# Reading the interface of a minibinder for the SHB SH2 domain

An arginine projects from a helix at one side of this binding site, with a glutamate a turn away. The target is the SH2 domain of mouse SH2 domain-containing adapter protein B (SHB), and the binder is a helical miniprotein of 84 residues. All structures and binding changes described here are computed predictions, not laboratory observations.

Target sequence: WYHGAISRSDAENLLRLCKECSYLVRNSQTSKHDYSLSLKSNQGFMHMKLAKTKEKYVLGQNSPPFDSVPEVIHYYTTRKLPIKGAEHLSLLYPV

Starting binder: QSYIERLGREAAKLSPKEFKELIKGVKKKEIFLFLFNFHDAVMNGIGSSSNEKDYAEKLKKLEEEAISRGISKKDFEDHVSFYD

Co-folded model of the target and the binder:
Amino acid sequence: WYHGAISRSDAENLLRLCKECSYLVRNSQTSKHDYSLSLKSNQGFMHMKLAKTKEKYVLGQNSPPFDSVPEVIHYYTTRKLPIKGAEHLSLLYPV
Amino acid sequence: QSYIERLGREAAKLSPKEFKELIKGVKKKEIFLFLFNFHDAVMNGIGSSSNEKDYAEKLKKLEEEAISRGISKKDFEDHVSFYD
């Protein structure tokens, strides 16, 4: 599911024919040290910041901090995303 | 797809002044759908002549409108920071 330096557009092309809750991780194009989590939704594509702060990783401002990106992904496989309005989405299908 | 989805995407092309007038017509329940589509359009290069200051100014205006409609500053900021 980690695709490295692919663009936002490349991530959308990979997800276009995938089912809802299909996801991948890529390098963020807006922040050099962060990652982006790209997700297929019923509203199109959602791109979320996986921020690195003080040697920890968080998905948004309401996420618990984790030691690694794989731990973040594992946590949100069975839990709702930490944002109002996206409670029906989770990270189900790695691309 | 919907009027609000199109409106959000078209807002990326507007000046900050035009943007401020446009968002007066966006209902409270539509603010986050509008925000999502506006952000997505900007990130996909629609209205790409807009600089970071222009984008930040529009976000500030939308935040002020959202707060006037009873959306908490925290909820608005959470949505803005969540999307990449």

Each mutant is made from the current lead, the best design so far, and compared with it.

## 1. Asp84 in the binder's tail

What happens on changing aspartate 84 to tryptophan?

Prediction: Affinity is expected to decrease. Asp84 hydrogen-bonds with target Ser28, Thr30 and Ser36, uses its backbone to bond with Arg8 and His47, and rests against Met48 and Lys49. The mutant cannot be placed reliably, but an indole is probably too bulky for this polar niche.

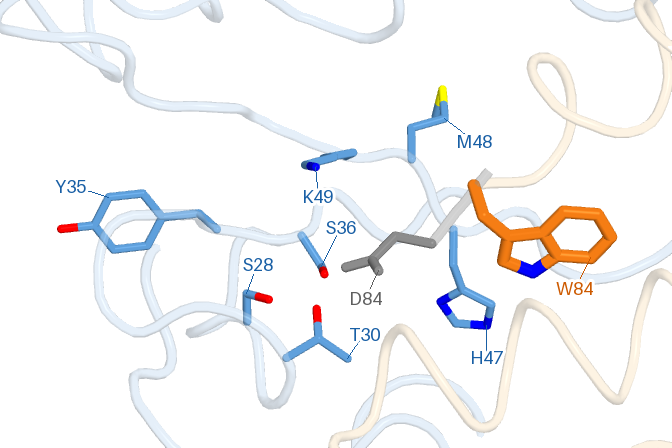
Aspartate 84 (gray) to tryptophan (orange), with target residues in blue, including Ser28, Thr30 and Ser36. Throughout, dashed lines are the polar contacts of just the one model drawn; the text counts only contacts that most of the models share.

## 2. An aliphatic residue at 84

How does aspartate 84 to leucine fare?

Prediction: The edit is expected to reduce affinity. No dependable structure emerges. Leucine is closer to aspartate in size, but its side chain cannot accept hydrogen bonds from the target's hydroxyl groups, which may explain the loss.

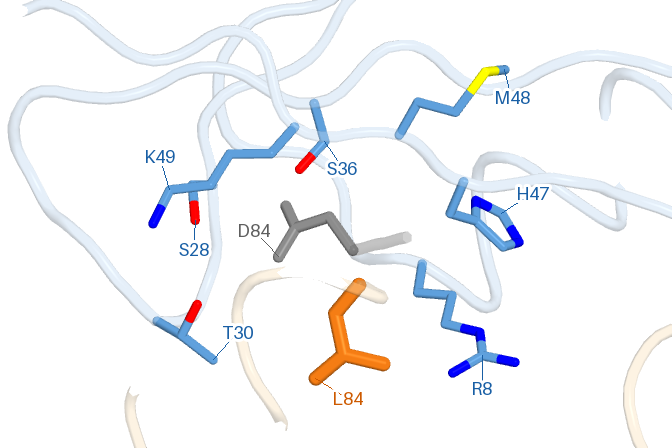
Aspartate 84 to leucine, near target Arg8, Ser28, Thr30 and Ser36.

## 3. An amide at 84

What about aspartate 84 to asparagine?

Prediction: Computed affinity decreases, and the binding geometry is uncertain. Asparagine keeps the shape and polarity while losing the charge, which suggests that the niche prefers a carboxylate.

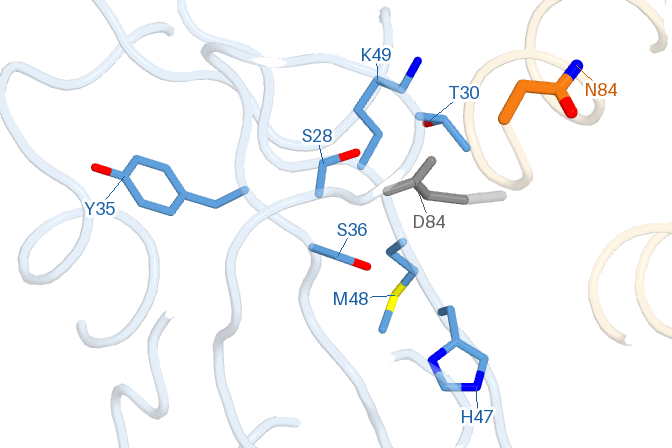
Aspartate 84 to asparagine, overlaid on the lead's pose beside target Ser28, Thr30 and Ser36.

## 4. Phe36 in helix 3

What follows from changing phenylalanine 36 to tryptophan?

Prediction: Modelled affinity falls. Binder Phe36 lies against target Phe45, pairing aromatic side chains. The larger ring system may not fit, though the mutant's placement is too doubtful to confirm this.

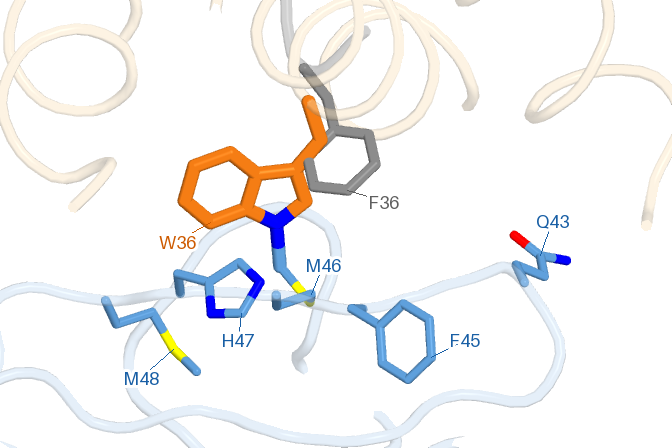
Phenylalanine 36 to tryptophan, with target Phe45, Met46 and Met48.

## 5. Asp75 in helix 5

How does aspartate 75 to threonine affect the design?

Prediction: Lower affinity is expected. Asp75 leans on target Lys84 and forms a salt bridge with it. The new contacts are unresolved, but neutral threonine cannot supply that charge pairing, a likely cause.

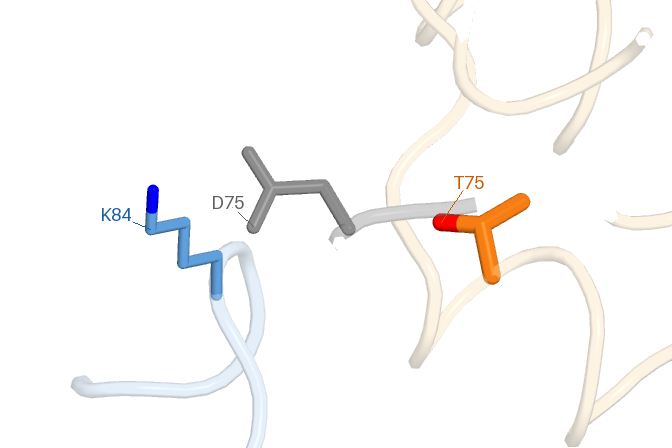
Aspartate 75 to threonine, superimposed on the lead's pose next to target Lys84.

## 6. Phe82 in helix 5

What is the effect of phenylalanine 82 to tyrosine?

Prediction: Predicted affinity decreases. Phe82 nestles among target Met48, Leu59, Gly60, Pro82 and Ile83, while its backbone hydrogen-bonds to that of Lys49. The mutant yields no trustworthy arrangement. This largely nonpolar pocket may offer neither room nor a partner for an added hydroxyl.

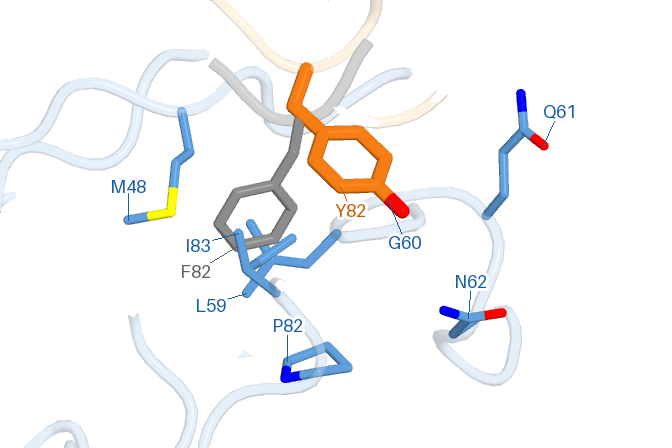
Phenylalanine 82 to tyrosine, among target Met48, Leu59, Pro82 and Ile83.

## 7. Asn44 in helix 3

Does changing asparagine 44 to arginine matter?

Prediction: It is expected to reduce affinity. Asn44 only grazes target Arg8 and Glu12. An arginine could pair with the glutamate, but could also be repelled by Arg8. Without a reliable model of the complex, the cause remains open.

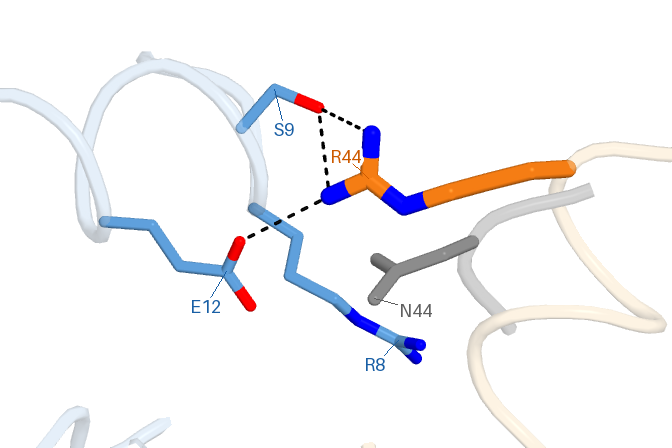
Asparagine 44 to arginine, with target Arg8, Ser9 and Glu12.

## 8. His79 in helix 5

How does the design respond to histidine 79 to arginine?

Prediction: Computed affinity drops. His79 sits against target Ile83 and Lys84 and hydrogen-bonds to the lysine's backbone. Where the arginine settles is unclear, but a longer, positive side chain plausibly suits that lysine less well.

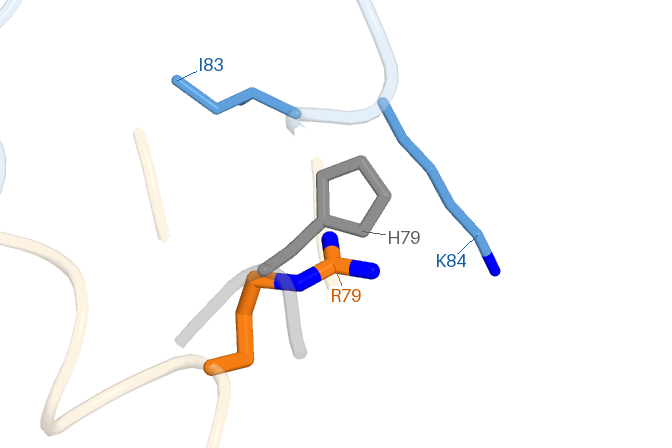
Histidine 79 to arginine, beside target Ile83 and Lys84.

## 9. A phenol at 84

What does aspartate 84 to tyrosine do?

Prediction: A decrease in affinity is expected, so the starting design remains the current lead. The mutant has no well-defined bound position. Aspartate now outranks aromatic, aliphatic and amide replacements, suggesting that the niche favors a compact, negative side chain.

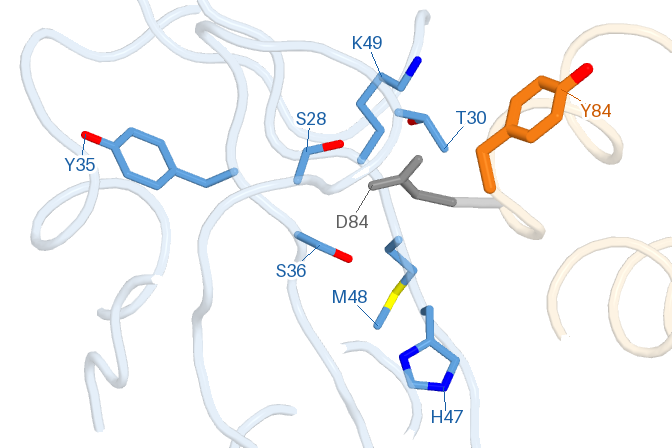
Aspartate 84 to tyrosine, overlaid on the lead's pose near target Ser28, Thr30 and Ser36.

## 10. A thioether at 82

What comes of changing phenylalanine 82 to methionine?

Prediction: Predicted affinity increases greatly, and this mutant becomes the current lead. Met82 touches target Met48, Gly60 and Pro82 and keeps the backbone bond to Lys49. A flexible, nonpolar chain may fit the pocket better than the rigid ring of phenylalanine or tyrosine.

Shifts elsewhere may contribute. Binder Ile4, Glu5 and Phe32 gain contacts with target Gln43, Gly44 and Lys84, respectively, while binder Lys74 loses its hydrogen bond to Asn62.

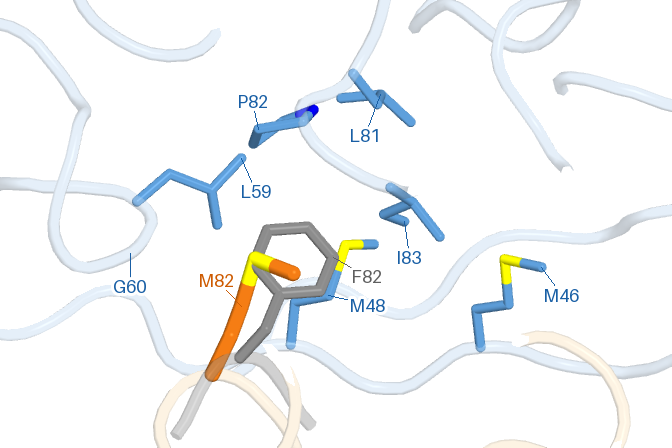
Phenylalanine 82 to methionine, among target Met48, Leu59, Gly60, Pro82 and Ile83.

## 11. Phe32 in helix 3

How does phenylalanine 32 to alanine compare?

Prediction: The edit is expected to reduce affinity. Phe32 rests on target Lys84, whereas alanine meets Gly85. Binder Glu5, Leu33 and Phe36 lose contact with target Gly44, Gly85 and Ile83, respectively. New hydrogen bonds from binder Ser2 and Ile4 to the target backbone around Gln43 apparently do not make up for the lost packing.

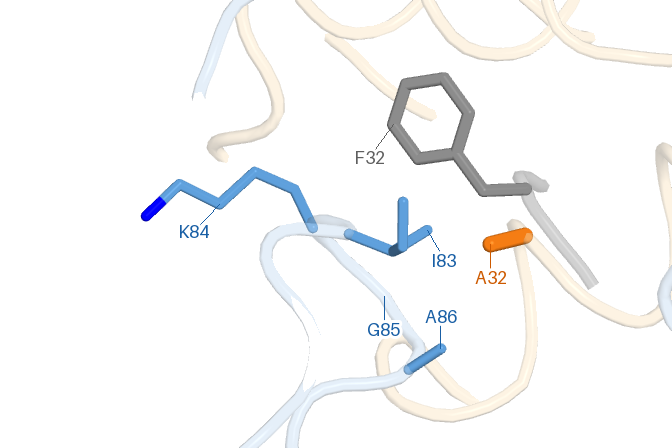
Phenylalanine 32 to alanine, with target Ile83, Lys84 and Gly85.

## 12. Ile4 in helix 1

Does isoleucine 4 to leucine make a difference?

Prediction: It is expected to enhance affinity, and Leu4 joins Met82 in the current lead. Both isomers lie against target Gln43, but binder Leu33 now also reaches target Met46. Moving the side chain's branch point may let the neighboring surfaces settle closer.

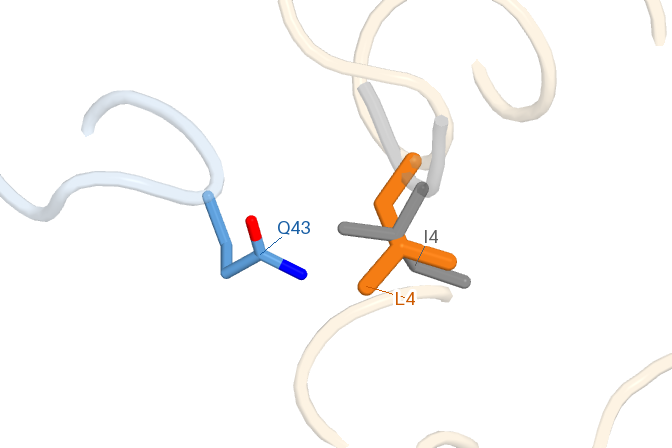
Isoleucine 4 to leucine, beside target Gln43.

## 13. Met43 in helix 3

What happens with methionine 43 to alanine?

Prediction: Modelled affinity is essentially unchanged, and the lead keeps methionine. Alanine still contacts target Arg8, so the longer side chain seems to add little.

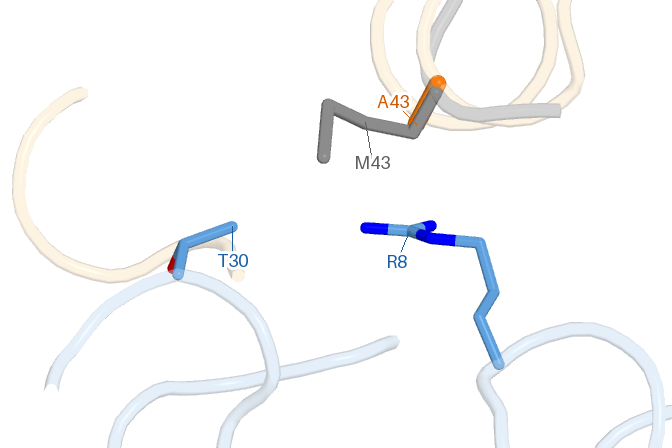
Methionine 43 to alanine, with target Arg8 and Thr30.

## 14. Ser2 in the opening loop

How does serine 2 to tyrosine fare?

Prediction: Predicted affinity decreases. Ser2 touches target Gln43 and hydrogen-bonds to its backbone. Tyrosine lies against Asn42 and Gln43 without that bond, and binder Glu5 loses contact with Gln43. The ring probably holds the hydroxyl too far out to stand in for serine's.

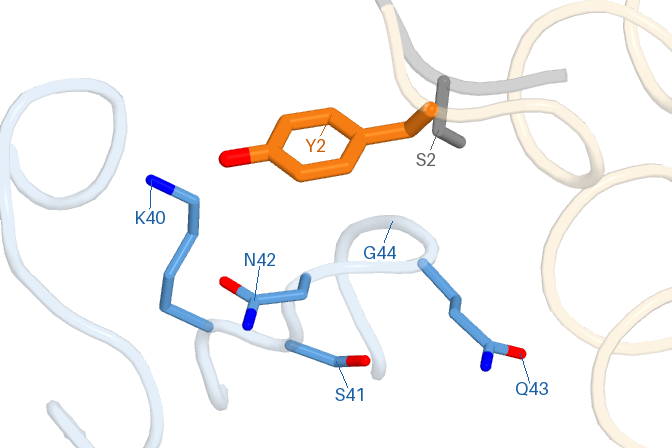
Serine 2 to tyrosine, near target Asn42, Gln43 and Gly44.

## 15. Tyr83 in the tail

What is the effect of tyrosine 83 to leucine?

Prediction: A large increase in affinity is expected, and Leu83 is carried into the current lead. Either residue merely brushes target His47 and Lys49, so the contacts do not explain the gain. An indirect effect on its binder neighbors, Met82 and Asp84, is possible but speculative.

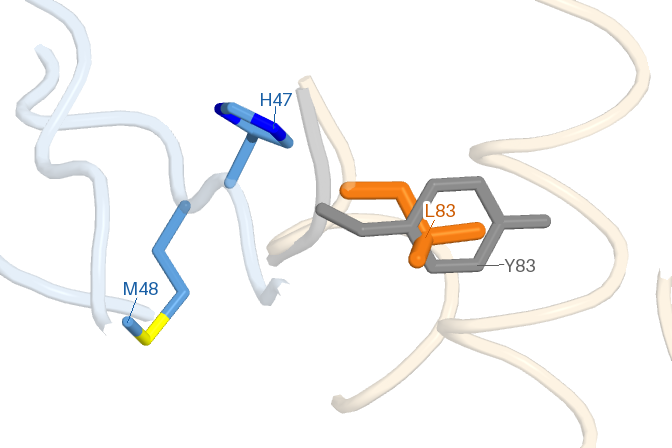
Tyrosine 83 to leucine, with target His47 and Met48.

## 16. Ser81 in helix 5

What follows from serine 81 to alanine?

Prediction: Computed affinity stays about level, and serine is retained. In the current lead, Ser81 scarcely reaches target Lys49 and Gln61, while alanine rests against Gln61. The hydroxyl appears dispensable here.

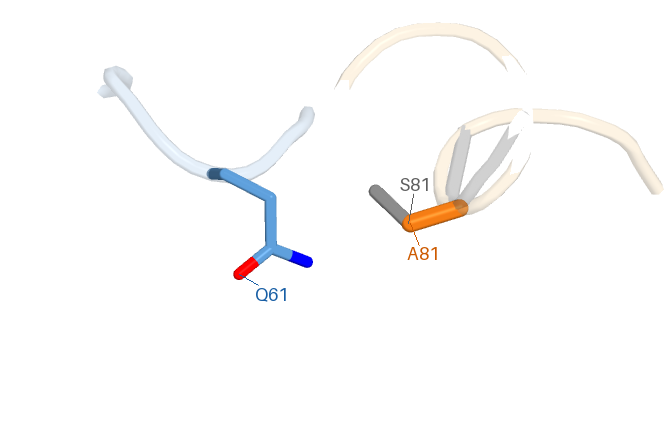
Serine 81 to alanine, beside target Gln61.

## 17. Asp40 in helix 3

How does aspartate 40 to tyrosine affect the design?

Prediction: Affinity is predicted to decrease. Asp40 forms a salt bridge with target Arg8, despite the nearby negative charge of Glu12. Tyrosine instead spreads over Arg8, Phe45, Met46 and His47 and hydrogen-bonds to the His47 backbone. Binder Asp84 also gains a backbone bond to target Arg26 and packing against Ser36.

Besides the salt bridge, however, binder Met43 and Met82 lose their contacts with target Arg8 and Pro82, respectively, and Asn44 loses its hydrogen bond to target Glu12. These losses seem to outweigh the added surface.

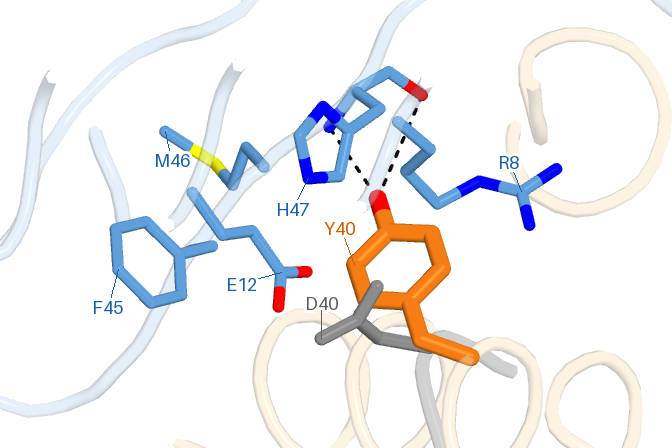
Aspartate 40 to tyrosine, with target Arg8, Glu12, Phe45 and His47.

## 18. A charge at 36

What does phenylalanine 36 to arginine do?

Prediction: The edit is expected to reduce affinity sharply. In the current lead, Phe36 fits against the nonpolar side chains of target Met46, Met48 and Ile83. Arginine keeps the Met46 contact and bonds to the Phe45 backbone, but leaves the rest, while binder Ser2 and Leu4 disengage from target Gln43. A charged group is probably a poor match for this oily patch.

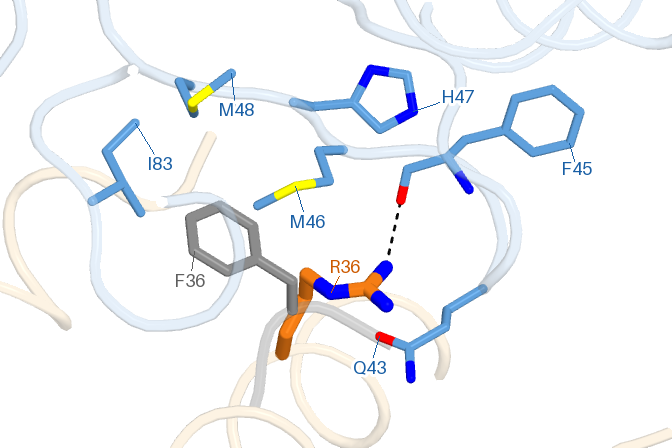
Phenylalanine 36 to arginine, among target Phe45, Met46, Met48 and Ile83.

## The resulting design

The best design overall is mutant 15, which combines phenylalanine 82 to methionine, isoleucine 4 to leucine and tyrosine 83 to leucine. Its predicted affinity is far above that of the start, and its interface is modelled with confidence.

Final binder: QSYLERLGREAAKLSPKEFKELIKGVKKKEIFLFLFNFHDAVMNGIGSSSNEKDYAEKLKKLEEEAISRGISKKDFEDHVSMLD

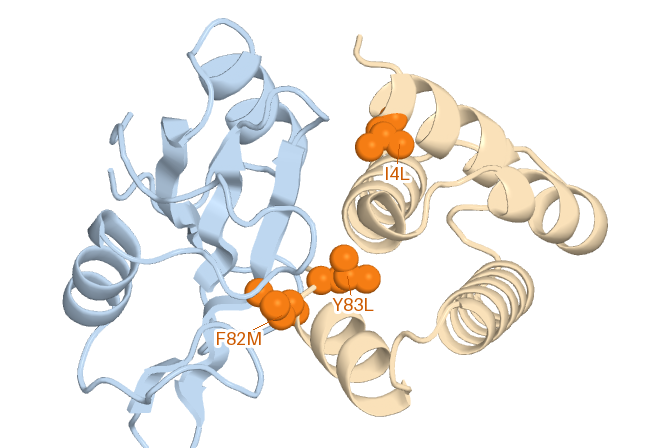
The final complex, with the target pale blue, the binder pale orange and the side chains that differ from the start as orange spheres.

## What this target wants from a binder

The predictions favor aspartates at binder positions 84, 40 and 75, facing the target's Thr30 and Ser36 niche, Arg8 and Lys84, respectively. They also favor His79 and a small hydroxyl-bearing residue at position 2, both of which bond to the target backbone.

For packing, they prefer a flexible methionine at 82, which in the final model touches target Met48, Leu59, Gly60, Pro82 and Ile83. Phenylalanine suits binder position 36, over the target's methionines, and position 32, against Lys84. Leucine is preferred at 4 and, for unclear reasons, at 83. Positions 43 and 81 tolerate alanine.

The edits to avoid, on these predictions, are neutral replacements for those aspartates, arginine at 36, 44 or 79, larger aromatics at 36 or 82, tyrosine at 2, and removal of the ring at 32.